# Side-chain swaps in a minibinder against ribosomal protein uS19c

The target was small ribosomal subunit protein uS19c.

Target sequence: MTRSIKKGPFVADHLLKKIEKFNAQGQKKVLTTWSRSSTILPVMIGHTISTYNGREFIPVFVTDQMVGHKLGEFAPTRTFKGHVKSDKKAKRR

Starting binder sequence: SEELSEEEERRVREEAERDMADVRRDVRRYLREGFSYRDVISTLRKYVRATPESEIPNDAAYNARMRRRTRELIREVEEALAAAEQ

Modelled complex:
């Protein structure tokens, strides 16, 4: 991994270090992250990263074709109207 | 040892606050869209449970901060619910 990329993509340090450790151990554990804005790097290929989508965590299996994109692109934000219940006071500001 | 340097702790804090800003934005959006306070609280509690322990120091610190900050947000939503039911 290089930090010398000018105006380089953001990658959360906690995510990168977790990936690097699992690679060194040869373990394929599901990784959970909130960091939708992290850029997918080659070192992440083959991992499943459970990524926050604005409501829940979506498992994202990382492939070569995803490198350079942000994790959030593969865990799209959802608006869910089926659970719209108004507590009597919530709509009153 | 596996202790974090001051710079590493700062980075962890900044990353957690960046991600918490997204979570707070989403909570505000859902409440505006008419999601119930109780559904939001339940969802936030699931986030805390989904945040695992970690053997990696910076990930452990990040996770601990996310859990603490999410619990603070739960309390804020619970206070809003109590005010709305008054």

Every structure and binding outcome described here was predicted by computation, and none was measured.

## 1. E15L + F35Y

With E15L + F35Y, predicted binding went down sharply. In the starting design, E15 on the binder's first helix lay against target A12 and D13 and hydrogen-bonded to the backbone of D13 and H14 and to the H14 side chain. Binder F35, in a loop, rested on target R55.

The variant could not be placed reliably on the target, and the starting design remained the incumbent. Leucine cannot make glutamate's hydrogen bonds, which offered a likely explanation, although the two swaps were not separated.

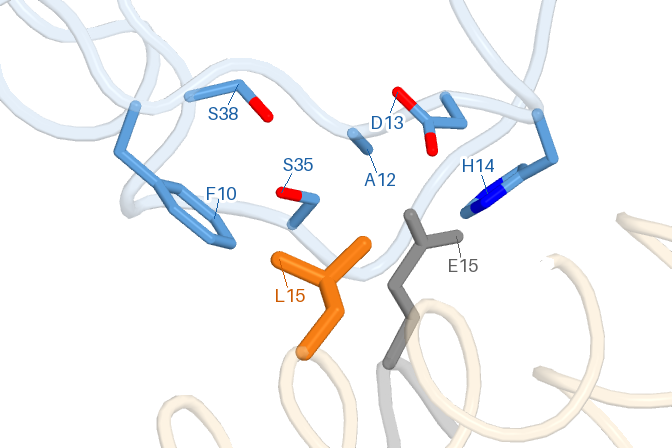
E15L is shown near target A12, D13 and H14, with the old side chain in gray, the new one in orange and target residues in blue. In every panel, a dashed line is a polar contact in that particular model; the text counts only contacts that most of the models share.

## 2. E15M + Y30H

Under E15M + Y30H, the binder's computed affinity moved steeply downward, and no dependable complex emerged. Methionine kept the reach of binder E15 but lacked the carboxylate that engaged target D13 and H14. Farther along the first helix, binder Y30 had contacted target G54 and R55 and hydrogen-bonded to the G54 backbone, which the shorter histidine may have been unable to reach. Either swap could have caused the loss.

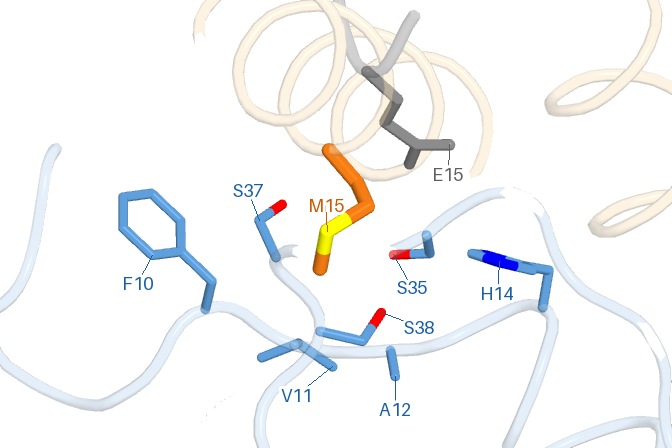
E15M is shown with target F10, A12, H14 and S37.

## 3. D19N + E85H

As far as modelled binding went, D19N + E85H was highly detrimental. Binder D19, on the first helix, had sat against target W34 and S35, whereas binder E85, on the third helix, had no lasting contact. The variant's position on the target was uncertain. Location made D19N the stronger suspect, since an amide keeps aspartate's shape while altering its charge and hydrogen bonding, but an effect of E85H could not be excluded.

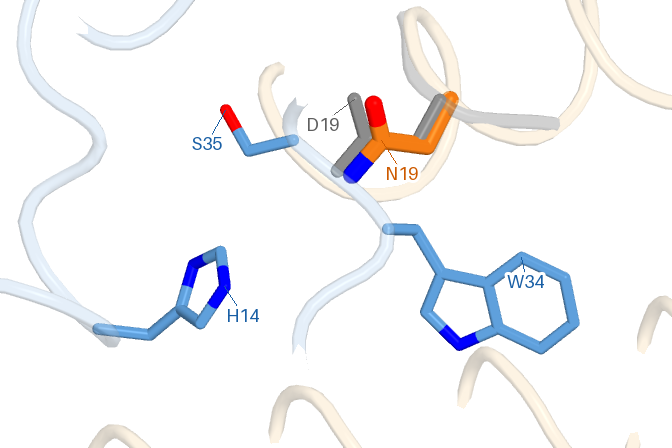
D19N is overlaid on the incumbent's pose beside target H14, W34 and S35.

## 4. R18W + F35E

Per the model, R18W + F35E probably enhanced recognition of the target. On the binder's first helix, R18 had leaned on target F10, while the new tryptophan only grazed target S37. In the binder's loop, E35 turned phenylalanine's simple contact with target R55 into a salt bridge.

Pairing an acid with this arginine was a plausible source of the gain, though neither swap was tested alone. Both were carried forward in the new incumbent.

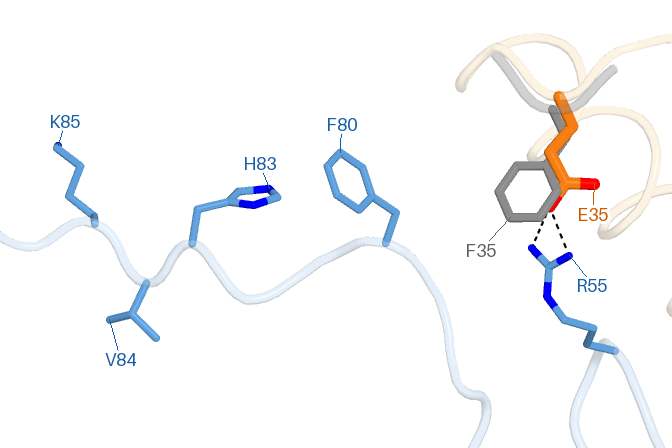
F35E is shown with target R55, F80, H83 and K85.

## 5. E15I

For E15I, predicted binding to the target was much lower, and the binder found no well-defined placement. Binder E15 lay close to the like charge of target D13, so a neutral residue might have offered some relief. Isoleucine, however, also removed the hydrogen bonds to target D13 and H14. This single swap suggested that those bonds were worth considerably more than any repulsion cost.

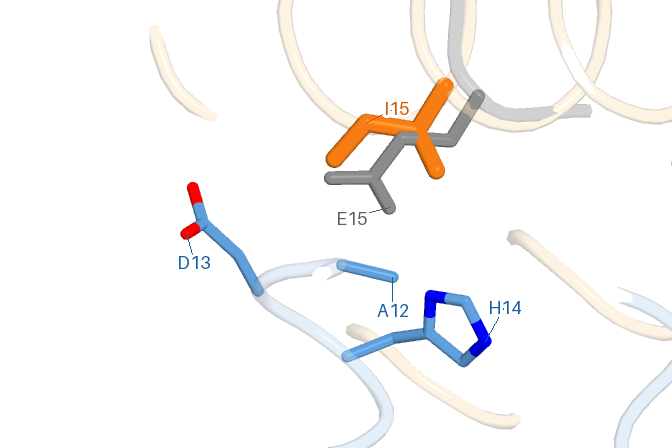
E15I is shown beside target A12, D13 and H14.

## 6. E15K + Y47H

What E15K + Y47H did to computed binding, relative to the incumbent, was reduce it greatly. Lysine reversed the charge at binder position 15 and could not accept hydrogen bonds from the target backbone. On the second helix, binder Y47 had nestled among target W34, Y52, R55 and F57 and hydrogen-bonded to the R55 backbone. Histidine offered that largely aromatic patch a smaller, more polar ring. No trustworthy complex resulted, and the share of each swap remained unknown.

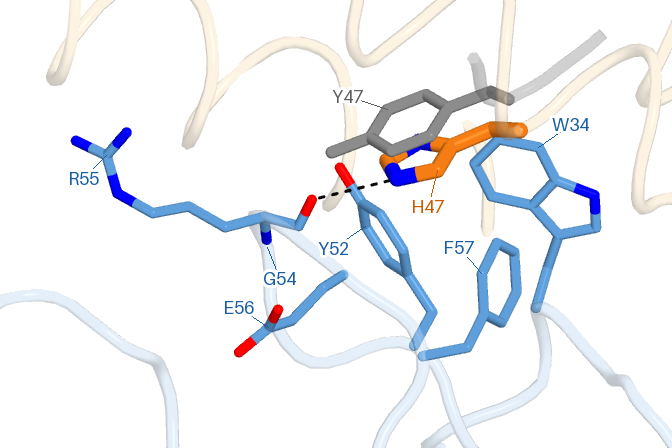
Y47H is shown among target W34, Y52, R55 and F57.

## 7. Y47L

With Y47L, predicted binding went up. Leucine on the binder's second helix gave up the hydrogen bond to the target R55 backbone, but kept contact with target W34, Y52, R55 and F57 and added E56. Contacts also appeared elsewhere: binder T43 met target R55, binder A50 met target F57, and binder P52 met target T32.

A compact hydrophobic side chain apparently let the helix and its adjoining loop settle closer to the target. Y47L became part of the incumbent.

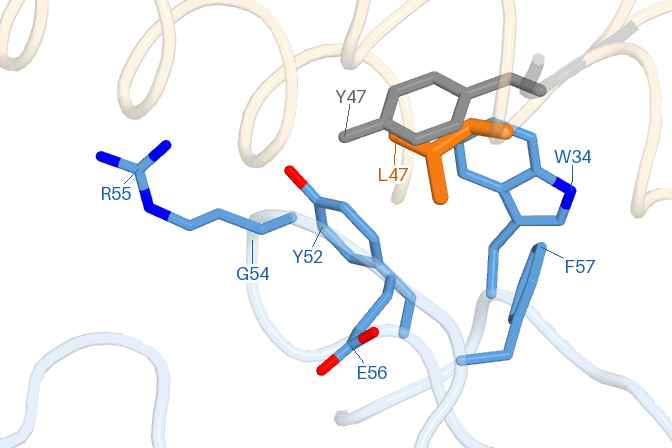
Y47L is shown among target W34, Y52, R55, E56 and F57.

## 8. E15K + K46R

Under E15K + K46R, modelled affinity moved far downward. Binder K15 still touched target A12 and found a hydrogen bond to target S37, but the bonds to D13 and H14 were gone. Binder R46, on the second helix, brushed target R55 where lysine had made no persistent contact.

Nearby, binder W18 gained contact with target F10, while binder D19 left target W34 and hydrogen-bonded to S35 and S37. These new interactions seemingly failed to replace those of glutamate, although K46R might also have contributed.

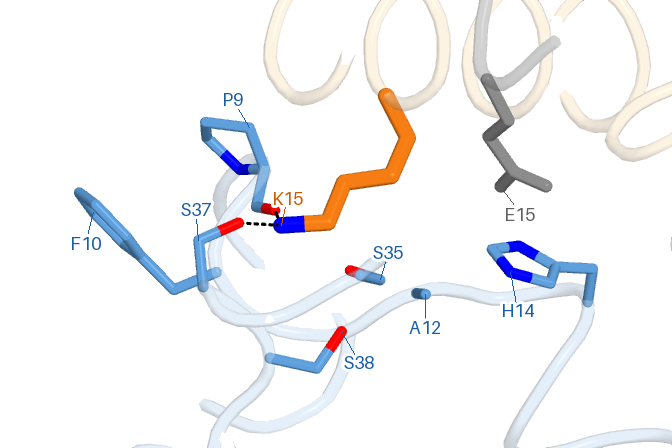
E15K is shown with target F10, A12, H14 and S37.

## 9. P52S

As far as predicted binding went, P52S was detrimental. Binder P52, in the loop after the second helix, had rested against target T32, and serine did not sustain that contact. Proline supplies a small nonpolar surface and restricts the backbone, so the decline may have reflected both lost packing and a more mobile loop.

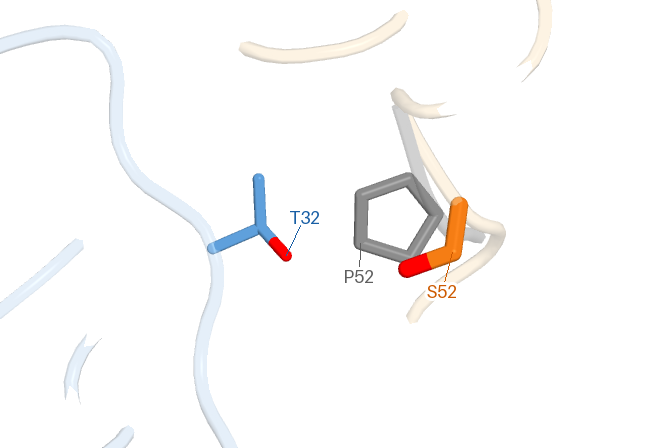
P52S is shown beside target T32.

## 10. Y62P

Per the model, Y62P probably impaired recognition severely, leaving no credible bound arrangement. Binder Y62, on the third helix, had laid its ring against target H14 and W34. Proline removed that aromatic surface and, lacking a backbone amide hydrogen, was also liable to disturb the helix. The variant could not distinguish damage to the interface from damage to the fold.

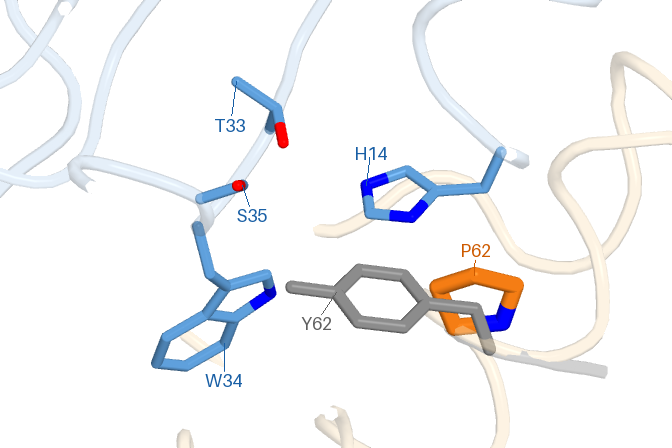
Y62P is overlaid on the incumbent's pose near target H14, T33, W34 and S35.

## 11. T51V + D59E

For T51V + D59E, computed binding was lower. In the binder's loop, valine made fuller contact with target W34 and F57, which threonine had only skimmed. On the third helix, E59 preserved aspartate's packing and salt bridge with target K18 but lost contact with target H14. The longer acid may have fitted less well, but these mixed changes did not clearly explain the decline or assign it to either swap.

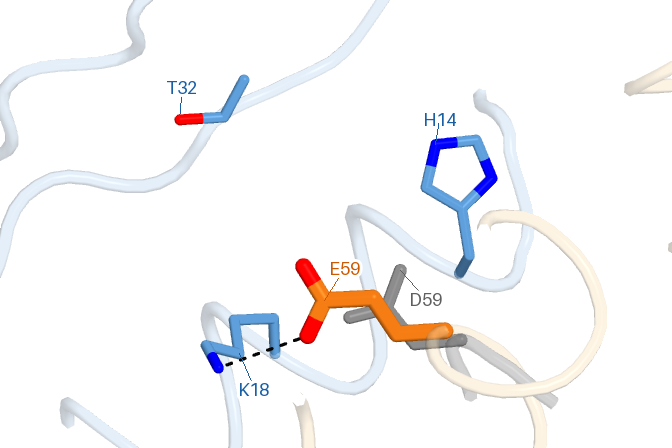
D59E is shown with target H14, K18 and T32.

## 12. D19F

What D19F did to predicted binding, relative to the incumbent, was reduce it drastically. Binder D19 had fitted against target W34 and S35, and with phenylalanine there the complex became ill defined. A neighbouring tryptophan was thus no guarantee that an aromatic ring would be welcome. Crowding was one possibility, but the earlier loss with similarly sized asparagine, albeit in a double swap, hinted that the carboxylate itself mattered.

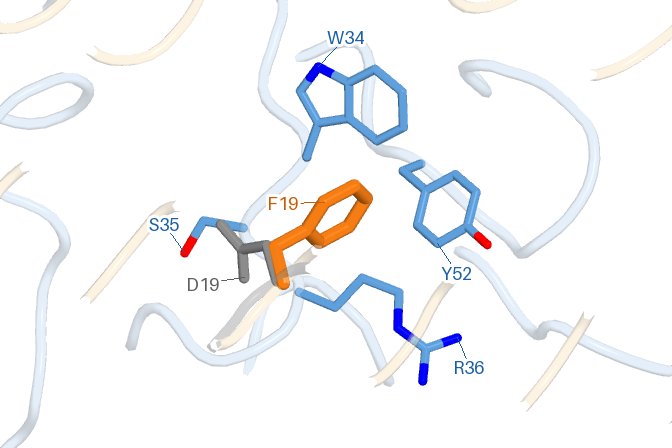
D19F is overlaid on the incumbent's pose beside target W34, S35, R36 and Y52.

## 13. E33R

With E33R, modelled binding essentially stayed put. Binder E33, at the end of the first helix, had made only glancing contact with target K81, and arginine found no regular partner. Tolerance of a full charge reversal suggested that this peripheral position contributed little to recognition. The incumbent kept E33.

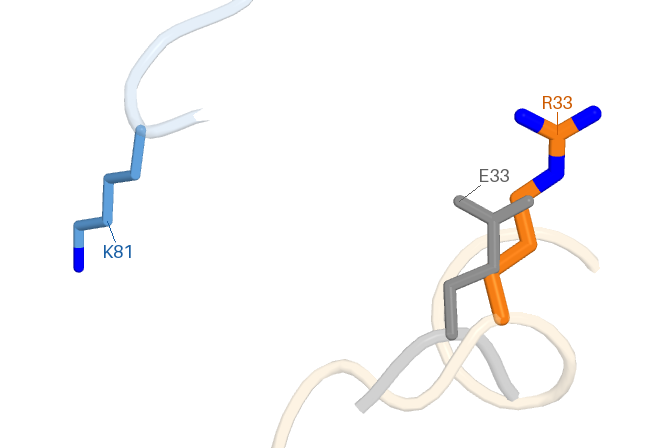
E33R is shown near target K81.

## 14. D59W

Under D59W, expected affinity moved sharply downward. Binder D59 had contacted target H14 and formed a salt bridge with K18 on the same target helix. Tryptophan instead lay against target V11, T32 and T33, and the binder shifted its position. The bulky neutral ring appeared to have traded a well-placed charge pair for packing that suited the rest of the interface poorly.

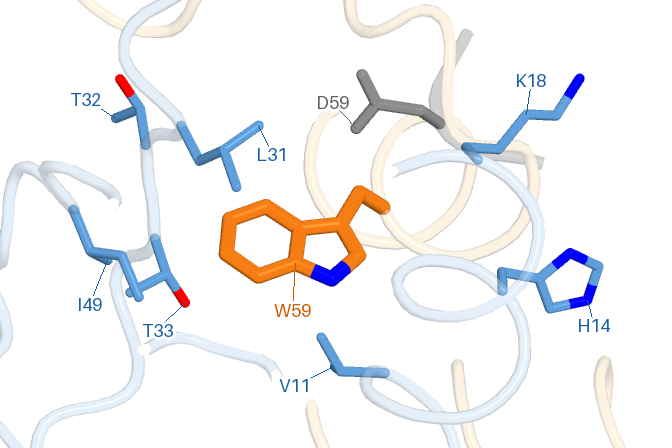
D59W is shown with target V11, H14, K18, T32 and T33.

## 15. M66Y

As far as computed binding went, M66Y was strongly detrimental. Binder M66, on the third helix, had pressed against target W34, and the tyrosine variant had no convincing placement. Methionine can bend to follow the face of an indole. A rigid ring with a polar tip was probably harder to accommodate where other binder side chains already surrounded that tryptophan.

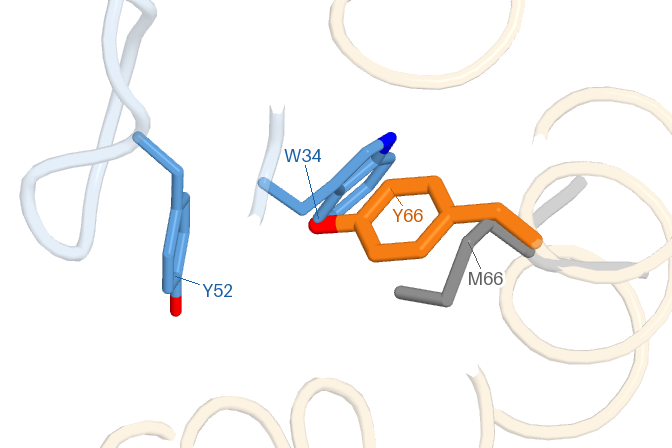
M66Y is overlaid on the incumbent's pose beside target W34 and Y52.

## 16. W18I

Per the model, W18I probably enhanced recognition of the target. Binder W18 had made only marginal contact with target S37, whereas isoleucine settled against target F10, the partner of the original arginine. A compact aliphatic group seemed to suit that phenyl ring better than the large indole did. The swap was retained.

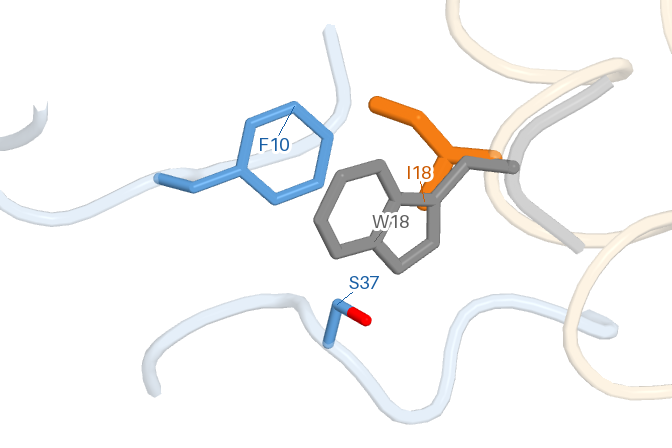
W18I is shown with target F10 and S37.

## What the target wanted from a binder

The best design of the series carried R18I + F35E + Y47L relative to the start. It was predicted to bind far better, and its interface was modelled with confidence.

Final binder sequence: SEELSEEEERRVREEAEIDMADVRRDVRRYLREGESYRDVISTLRKLVRATPESEIPNDAAYNARMRRRTRELIREVEEALAAAEQ

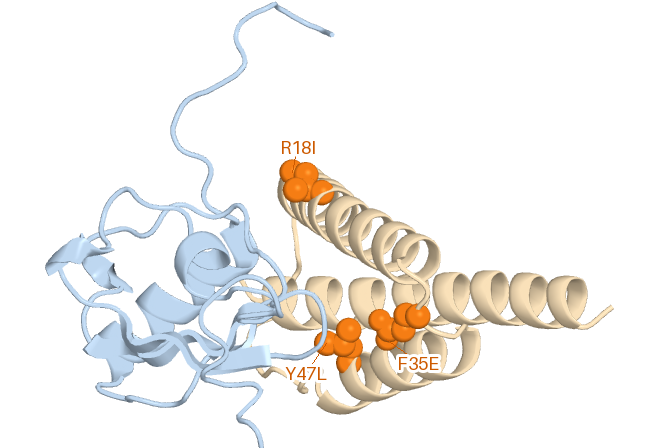
The whole final complex is shown with the target in pale blue, the binder in pale orange and the side chains changed by R18I + F35E + Y47L as orange spheres.

The predictions favored precisely placed acids on the binder. E15 hydrogen-bonded to target D13 and H14, and every variant that replaced it fared far worse. Aspartate was preferred at binder position 19, against target W34 and S35, and at position 59, paired with target K18. Binder E35 formed a salt bridge with target R55, although its benefit was never isolated. The final model also paired binder E8 with target K17 and binder K46 with target E56, while binder D26 and Y30 hydrogen-bonded to target Y52 and the G54 backbone, respectively.

Against the target's aromatic residues, the predictions favored close fit over bulk. Binder L47 met target W34, Y52 and F57, and binder I18 met target F10. Binder V23, Y62, M66 and T70 completed the packing around target W34, and binder P52 set its loop against target T32.

The predictions argued against hydrophobic or positive residues at binder position 15, large rings at 19, 59 and 66, proline at helical position 62, and serine in place of the loop proline at 52.